The binder covers a largely hydrophobic face of β-strands, bordered by loops carrying polar and charged side chains, on a glyoxalase/bleomycin resistance protein/dioxygenase from a Thermoplasmata archaeon.

Target sequence: MAAGTQWVTLVPISNMNRAIRFYTKALGGKVVYRGRGAMRNFWAALKIGGSDIWLVAPQKREKRSLAYSVLLVKNARSTVARLKAKGVKFRRPERMSRESKVDGSITYDSFGASAFFKDTEGNLLMLWQNFPPI

The starting binder is a 72-residue minibinder: MTKEERLKVKEEIFELALKVRKLSRRFTIPFMIFVYILVSYYDDEELKELLKAMKEFYEEVKEEVEEEKKKQ

Predicted structure:
């Protein structure tokens, strides 16, 4: 298990019930968490084998700016610093609200810290530190 | 939407999500990160739909909490 880092795959879907049936029945996954009530069709977290898969809905095809994976980290500041020292280039941070604070490449909000970078192929990856810790 | 209107919609979504999280007695998965992911790439119409759903969800959670208090 990575030292406090968890890799999560994001999978866009258009029909949550259909997707859950496929990922559970065909691929042997188990639903760990699903949106409740009015949020029932917006997201679901599954475990398939030892892997974490998050189903997120819905996305227009032409808007492929969603990160393909999330790396859940214990400390965004130290992780960004370590990756920058290895030559990783981070995307310019964006404020998500007027209360967001930007420090270097990291956007801080009361509920988490985020940073975005691309791999060698141009795939977008998101670092996330949750507040409070999970 | 204008840039300012879009920012206000995003702020409202996060405010509602934070209220929902405060009402929750258990926090076993990062609810806020799912909201953040959607807000980070949804377009104007998708954000409006998310806001509407979040308003409804907040009311649902409030009702659930109030009913639990009556049983205690």
């Amino acid at each position: 298990m990575a030292a406090g880092t968890q890799w999560v795959t994001l999978v866009p879907i258009s029909n949550m019930n259909r997707a859950i049936r496929f990922y559970t029945k065909a691929l042997g996954g188990k639903v760990v968490y699903r949106g409740r009530g009015a949020m029932r069709n917006f997201w679901a977290a599954l475990k398939i084998g030892g892997s974490d898969i998050w189903l997120v809905a819905p996305q227009k095809r032409e808007k492929r700016s969603l990160a393909y994976s999330v790396l859940l980290v214990k400390n965004a500041r130290s992780t960004v610093a370590r990756l920058k020292a290895k030559g990783v280039k981070f995307r310019r941070p964006e404020r998500m609200s007027r209360e967001s604070k930007v420090d270097g490449s990291i956007t801080y909000d009361s509920f988490g810290a985020s940073a975005f970078f691309k791999d060698t192929e141009g795939n977008l990856l998101m670092l996330w530190q949750n507040f409070p810790p999970i | 939407m204008t840039k300012e209107e879009r920012l206000k919609v995003k702020e409202e979504i996060f405010e509602l999500a934070l209220k929902v999280r405060k009402l929750s007695r258990r926090f076993t998965i990062p609810f806020m990160i799912f909201v953040y992911i959607l807000v980070s790439y949804y377009d104007d119409e998708e954000l409006k739909e998310l806001l509407k759903a979040m308003k409804e969800f907040y009311e649902e959670v409030k009702e659930e909490v109030e009913e639990e208090k009556k049983k205690q």

Its second helix lies across the strands, while the first and third reach the surrounding loops. All structures and binding effects described here are computed, and none has been measured. Each design introduces mutations into the reference, the best binder up to that point, and is compared with it.

The first design carries E46Q in the third helix, where the glutamate only grazes target P58, Q59 and K60. Predicted binding is improved. The glutamine packs against target Q59, and binder Y41 gains a hydrogen bond to the backbone of target A57. A neutral amide may settle more easily against this loop. E46Q is carried forward in the new reference.

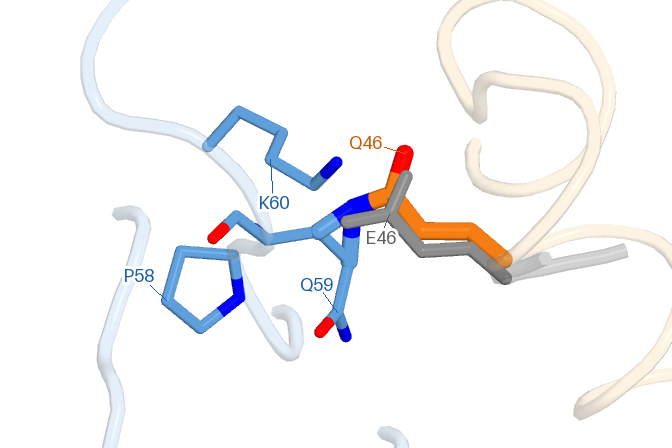
E46Q beside target P58, Q59 and K60, with the old side chain in gray, the new one in orange and target residues in blue. The close-ups each come from a single predicted structure, whose polar contacts are dashed; the text follows the consensus of the predictions, so the two can differ.

F34N replaces a second-helix phenylalanine that packs against target Y33, W43, A45, W54 and V56. Predicted binding is greatly reduced. Of these partners, the asparagine keeps only W43. A small polar side chain probably cannot fill this aromatic-lined hollow or offset the cost of its own burial.

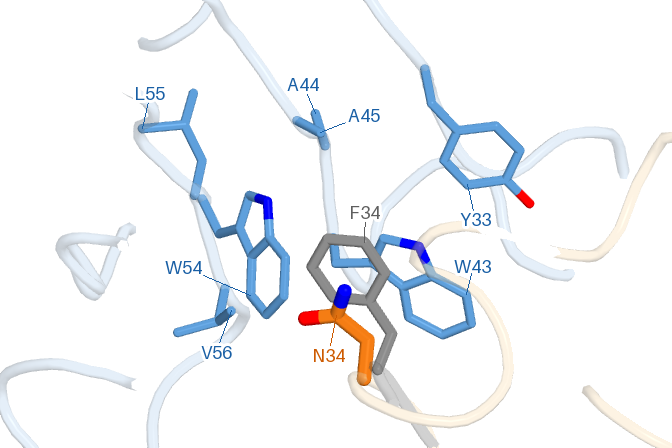
F34N among target Y33, W43, A45, W54 and V56.

E11Q/E60L alters both flanking helices. Binder E11 rests on target S97 and R98, while binder E60 touches target G37 and hydrogen-bonds to the backbone of A38. The pair reduces predicted binding. The glutamine keeps its packing and adds a hydrogen bond to target E99, but the leucine only brushes G37 and cannot bond to A38. That loss is a plausible cause, although the two mutations are not separated.

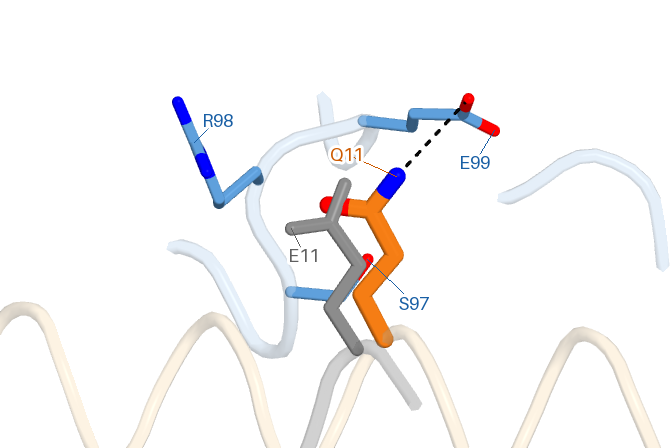
E11Q next to target S97, R98 and E99.

F31Y/Y36L changes two aromatic residues of the second helix. Binder F31 packs on target W43; binder Y36 lies against target M96, F111, S114, F116, M126 and W128 and hydrogen-bonds to S114. A large reduction in predicted binding follows. The new tyrosine still meets W43, whereas the leucine loses F111, F116 and S114, including the hydrogen bond. This points to position 36, without excluding a contribution from F31Y.

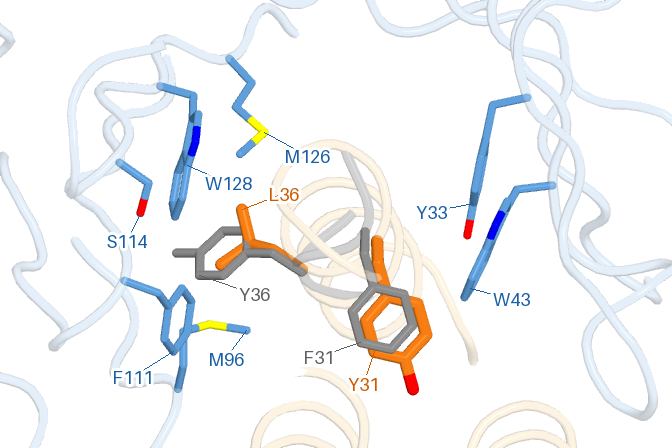
Y36L and F31Y with target W43, M96, F111, S114, M126 and W128.

E64R reverses the charge of a third-helix glutamate that forms a salt bridge with target R36. Predicted binding is reduced. The arginine now sits close to target R36, so repulsion between like charges is the likely explanation.

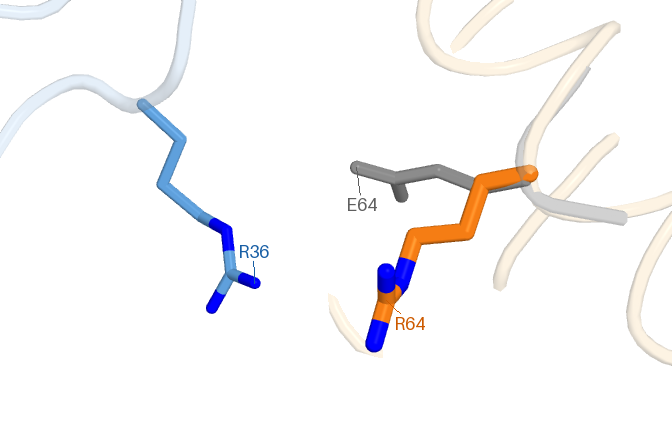
E64R opposite target R36.

In the second helix, I33Y replaces an isoleucine packed against target W54, W128 and N130. Predicted binding is sharply reduced. The modelled placement is too uncertain for new contacts to be assigned. The space may simply be too tight for a long, rigid ring with a polar tip.

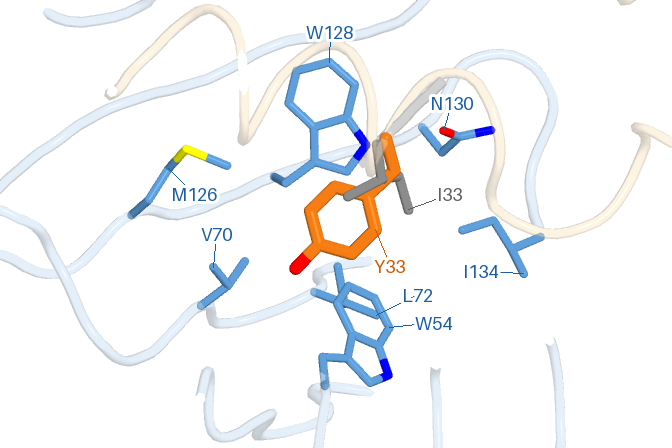
I33Y with target W54, M126, W128 and N130.

I29F lies in the loop before the second helix, where the isoleucine touches only target I134. This mutation improves predicted binding. The phenylalanine keeps I134 and extends to target W54, L72 and N130, while binder I33 gains contact with target M126. The ring appears to cover hydrophobic surface that the shorter residue leaves unused. The reference now carries I29F/E46Q.

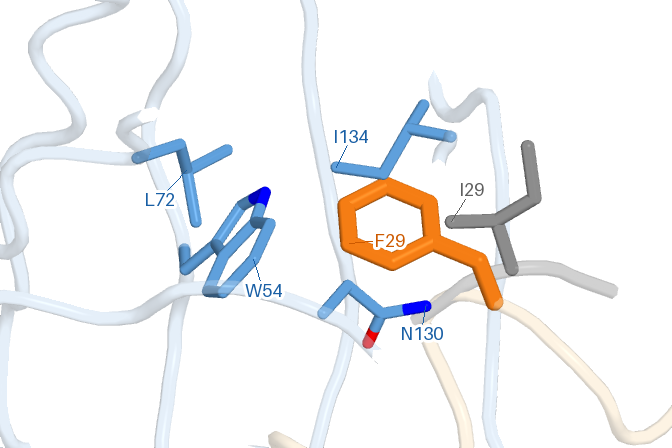
I29F with target W54, L72, N130 and I134.

E60R replaces the glutamate that packs on target G37 and A38 and hydrogen-bonds to the A38 backbone. The result is a large reduction in predicted binding. The arginine makes no persistent contact with the target. A carboxylate can accept a hydrogen bond from a backbone NH, which arginine cannot, and a positive charge may also be unwelcome on a loop that contains target R36.

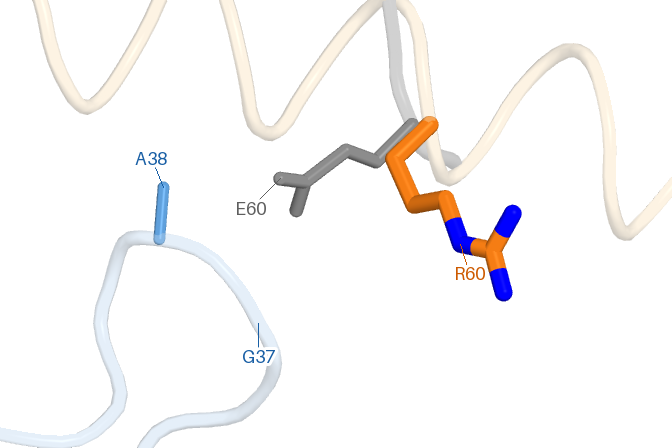
E60R beside target G37 and A38.

Y41S/E64D shortens two side chains. Binder Y41, at the end of the second helix, packs on target P58, Q59 and L66 and hydrogen-bonds to the A57 backbone; binder E64 pairs with target R36. Predicted binding is improved. The serine hydrogen-bonds to target Q59, makes a backbone hydrogen bond with S65 and keeps L66, and binder D43 gains a salt bridge with target K60. The aspartate has no lasting target contact, so the salt bridge at position 64 appears dispensable in this setting. A closer fit around the serine could explain the gain, but neither mutation is tested alone. Both join the reference.

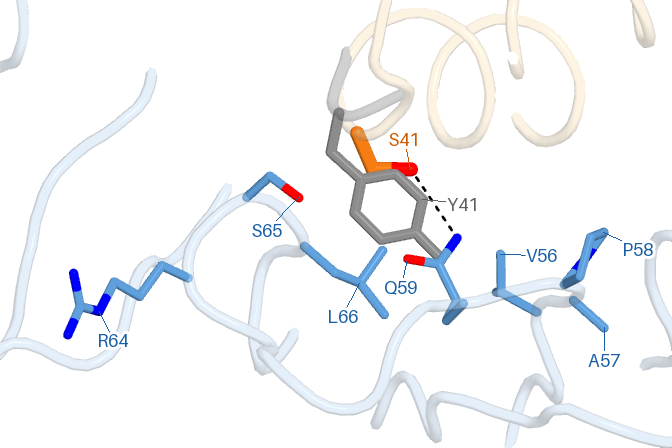
Y41S with target A57, P58, Q59, S65 and L66.

I37L/F57V modifies two hydrophobic positions. Binder I37, in the second helix, contacts target L10, W54 and V56, and binder F57, in the third, lies on target R36 and M39. Together they strongly reduce predicted binding. The leucine trades V56 for target L66, V70 and M126, while the valine keeps M39 and exchanges R36 for A38. Loss of the flat ring against the arginine may matter, as may the altered shape at position 37, but the contacts do not settle which.

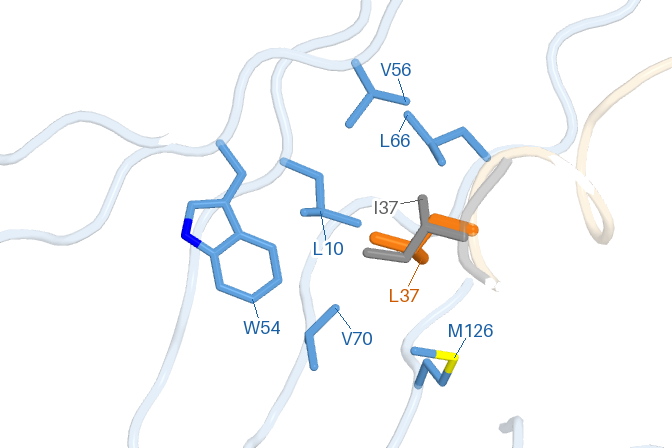
I37L among target L10, W54, V56, L66, V70 and M126.

Y42E falls in the loop after the second helix. The tyrosine packs against target F42 and P58 and hydrogen-bonds to the backbone of A57. Predicted binding is much reduced. The glutamate loses these interactions and makes only glancing contact with target S65. The site seems to need a ring for packing together with a hydrogen-bond donor, and a carboxylate offers neither.

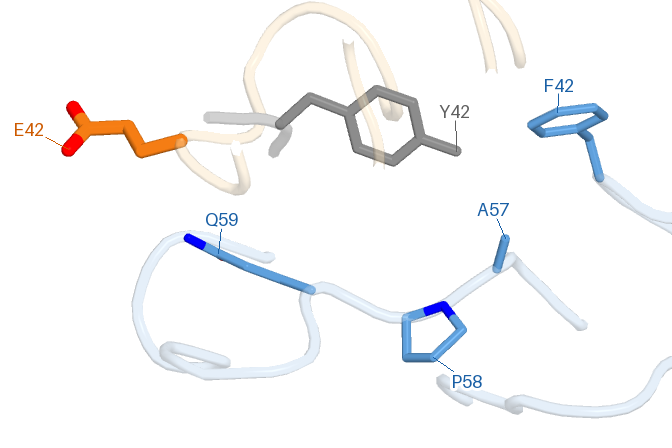
Y42E near target F42, A57 and P58.

M32Q/D43E replaces a second-helix methionine that touches target F111 and a loop aspartate that forms a salt bridge with target K60. In this design, predicted binding is reduced. The glutamine still contacts F111, but the glutamate no longer engages the target despite keeping the negative charge. The extra length may misplace the carboxylate, and a polar amide may suit F111 less well than methionine does; either could be responsible.

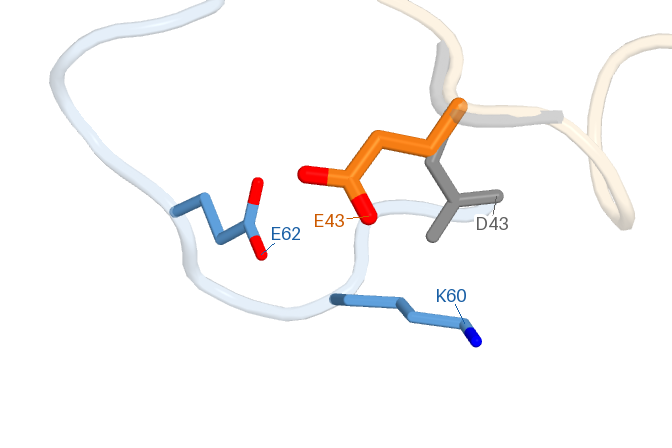
D43E with target K60 and E62.

Y36M replaces the tyrosine that spans target M96, F111, F116, M126 and W128 and hydrogen-bonds to S114. On its own, this mutation greatly reduces predicted binding. The methionine retains M96, F111 and W128 but loses S114, F116 and M126. As with leucine here, hydrophobicity seems insufficient without the broad ring and its hydroxyl, though their separate contributions are unknown.

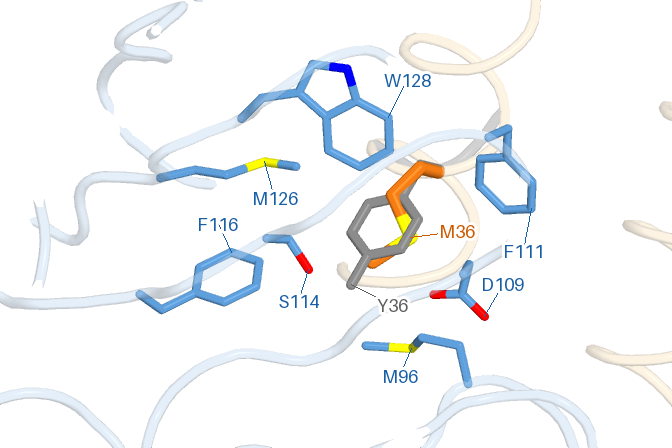
Y36M among target M96, F111, S114, F116, M126 and W128.

P30S changes the proline just before the second helix, which packs on target Y33 and W54. Predicted binding is reduced. The serine makes no consistent target contact, and neighbouring binder F29 loses target W54 and L72. Proline probably both supplies nonpolar surface and holds the loop in a shape that positions the phenylalanine.

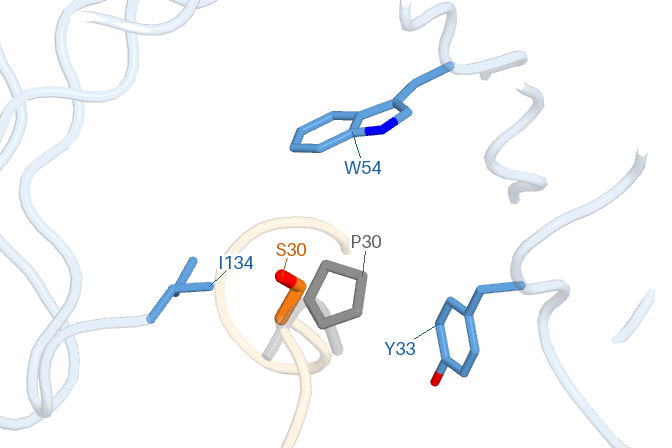
P30S with target Y33, W54 and I134.

P30K/S41D alters both ends of the second helix: the proline on target Y33 and W54, and the serine that hydrogen-bonds to target Q59 and S65 and touches L66. Predicted binding is reduced by a wide margin. The lysine keeps W54 but not Y33, and binder F29 again loses W54, consistent with a structural role for proline. The aspartate hydrogen-bonds to target S65 and the L66 backbone but gives up Q59. Its own effect cannot be distinguished from that of P30K.

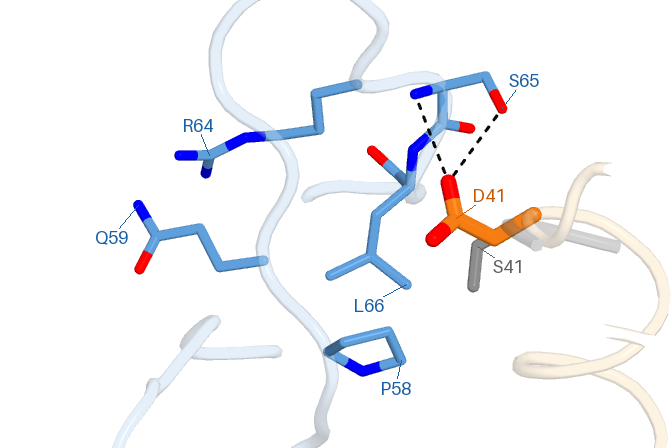
S41D with target P58, Q59, S65 and L66.

L7M/E60W replaces a first-helix leucine touching target S97 and the glutamate bound to the target G37–A38 loop. The combination reduces predicted binding. The methionine extends to target R95 and R98, whereas the tryptophan only skims target R36 and makes no hydrogen bond to A38. Every substitution tried at position 60 loses this bond, making it the likelier cause, although L7M is not assessed alone.

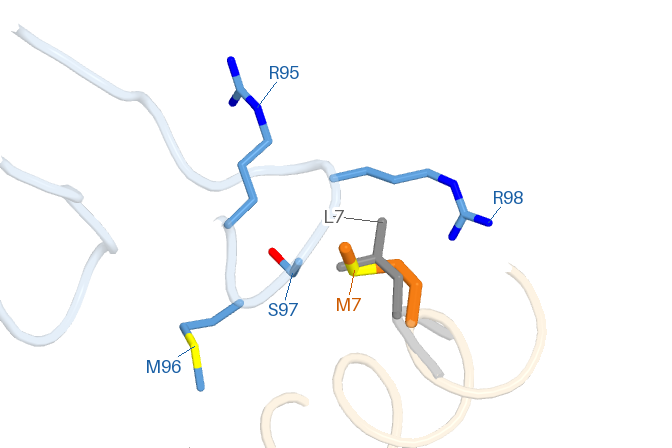
L7M beside target R95, M96, S97 and R98.

The best design overall is I29F/Y41S/E46Q/E64D. Its predicted binding is greatly improved over that of the starting binder, and its interface is modelled with confidence.

Final sequence: MTKEERLKVKEEIFELALKVRKLSRRFTFPFMIFVYILVSSYDDEQLKELLKAMKEFYEEVKEDVEEEKKKQ

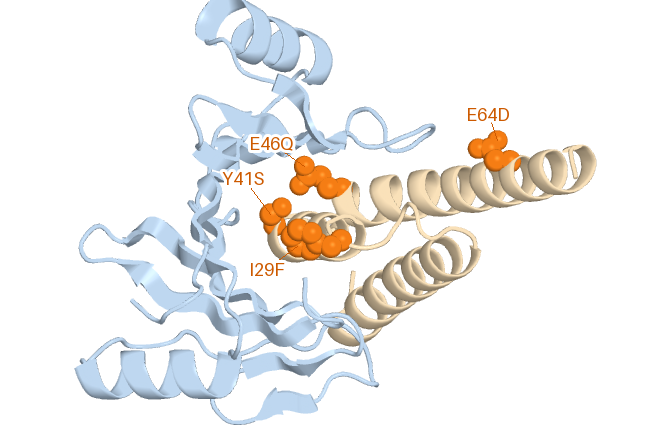
The final complex, with the target in pale blue, the binder in pale orange and side chains that differ from the start as orange spheres.

For this target, the predictions favor a closely fitted hydrophobic centre on and just before the second helix. Binder F34 fills the hollow by target Y33, W43 and W54, and binder Y36 combines aromatic packing with a hydrogen bond to target S114. Position 33 suits a compact aliphatic residue, position 29 a phenylalanine reaching target W54 and L72, and position 30 a proline. Binder I37 and F57 are best retained, though they are only changed together.

At the rim, the predictions favor well-placed polar groups: tyrosine at binder position 42 against target F42 and the A57 backbone, glutamate at 60 for the target A38 backbone, and glutamine at 46. Serine at 41 and aspartate at 43 and 64 are supported less directly, by paired mutations. The changes to avoid are a small polar residue at 34, aliphatic replacements at 36, tyrosine at 33, glutamate at 42, loss of the proline at 30, and positive charge at 60 or 64 near target R36.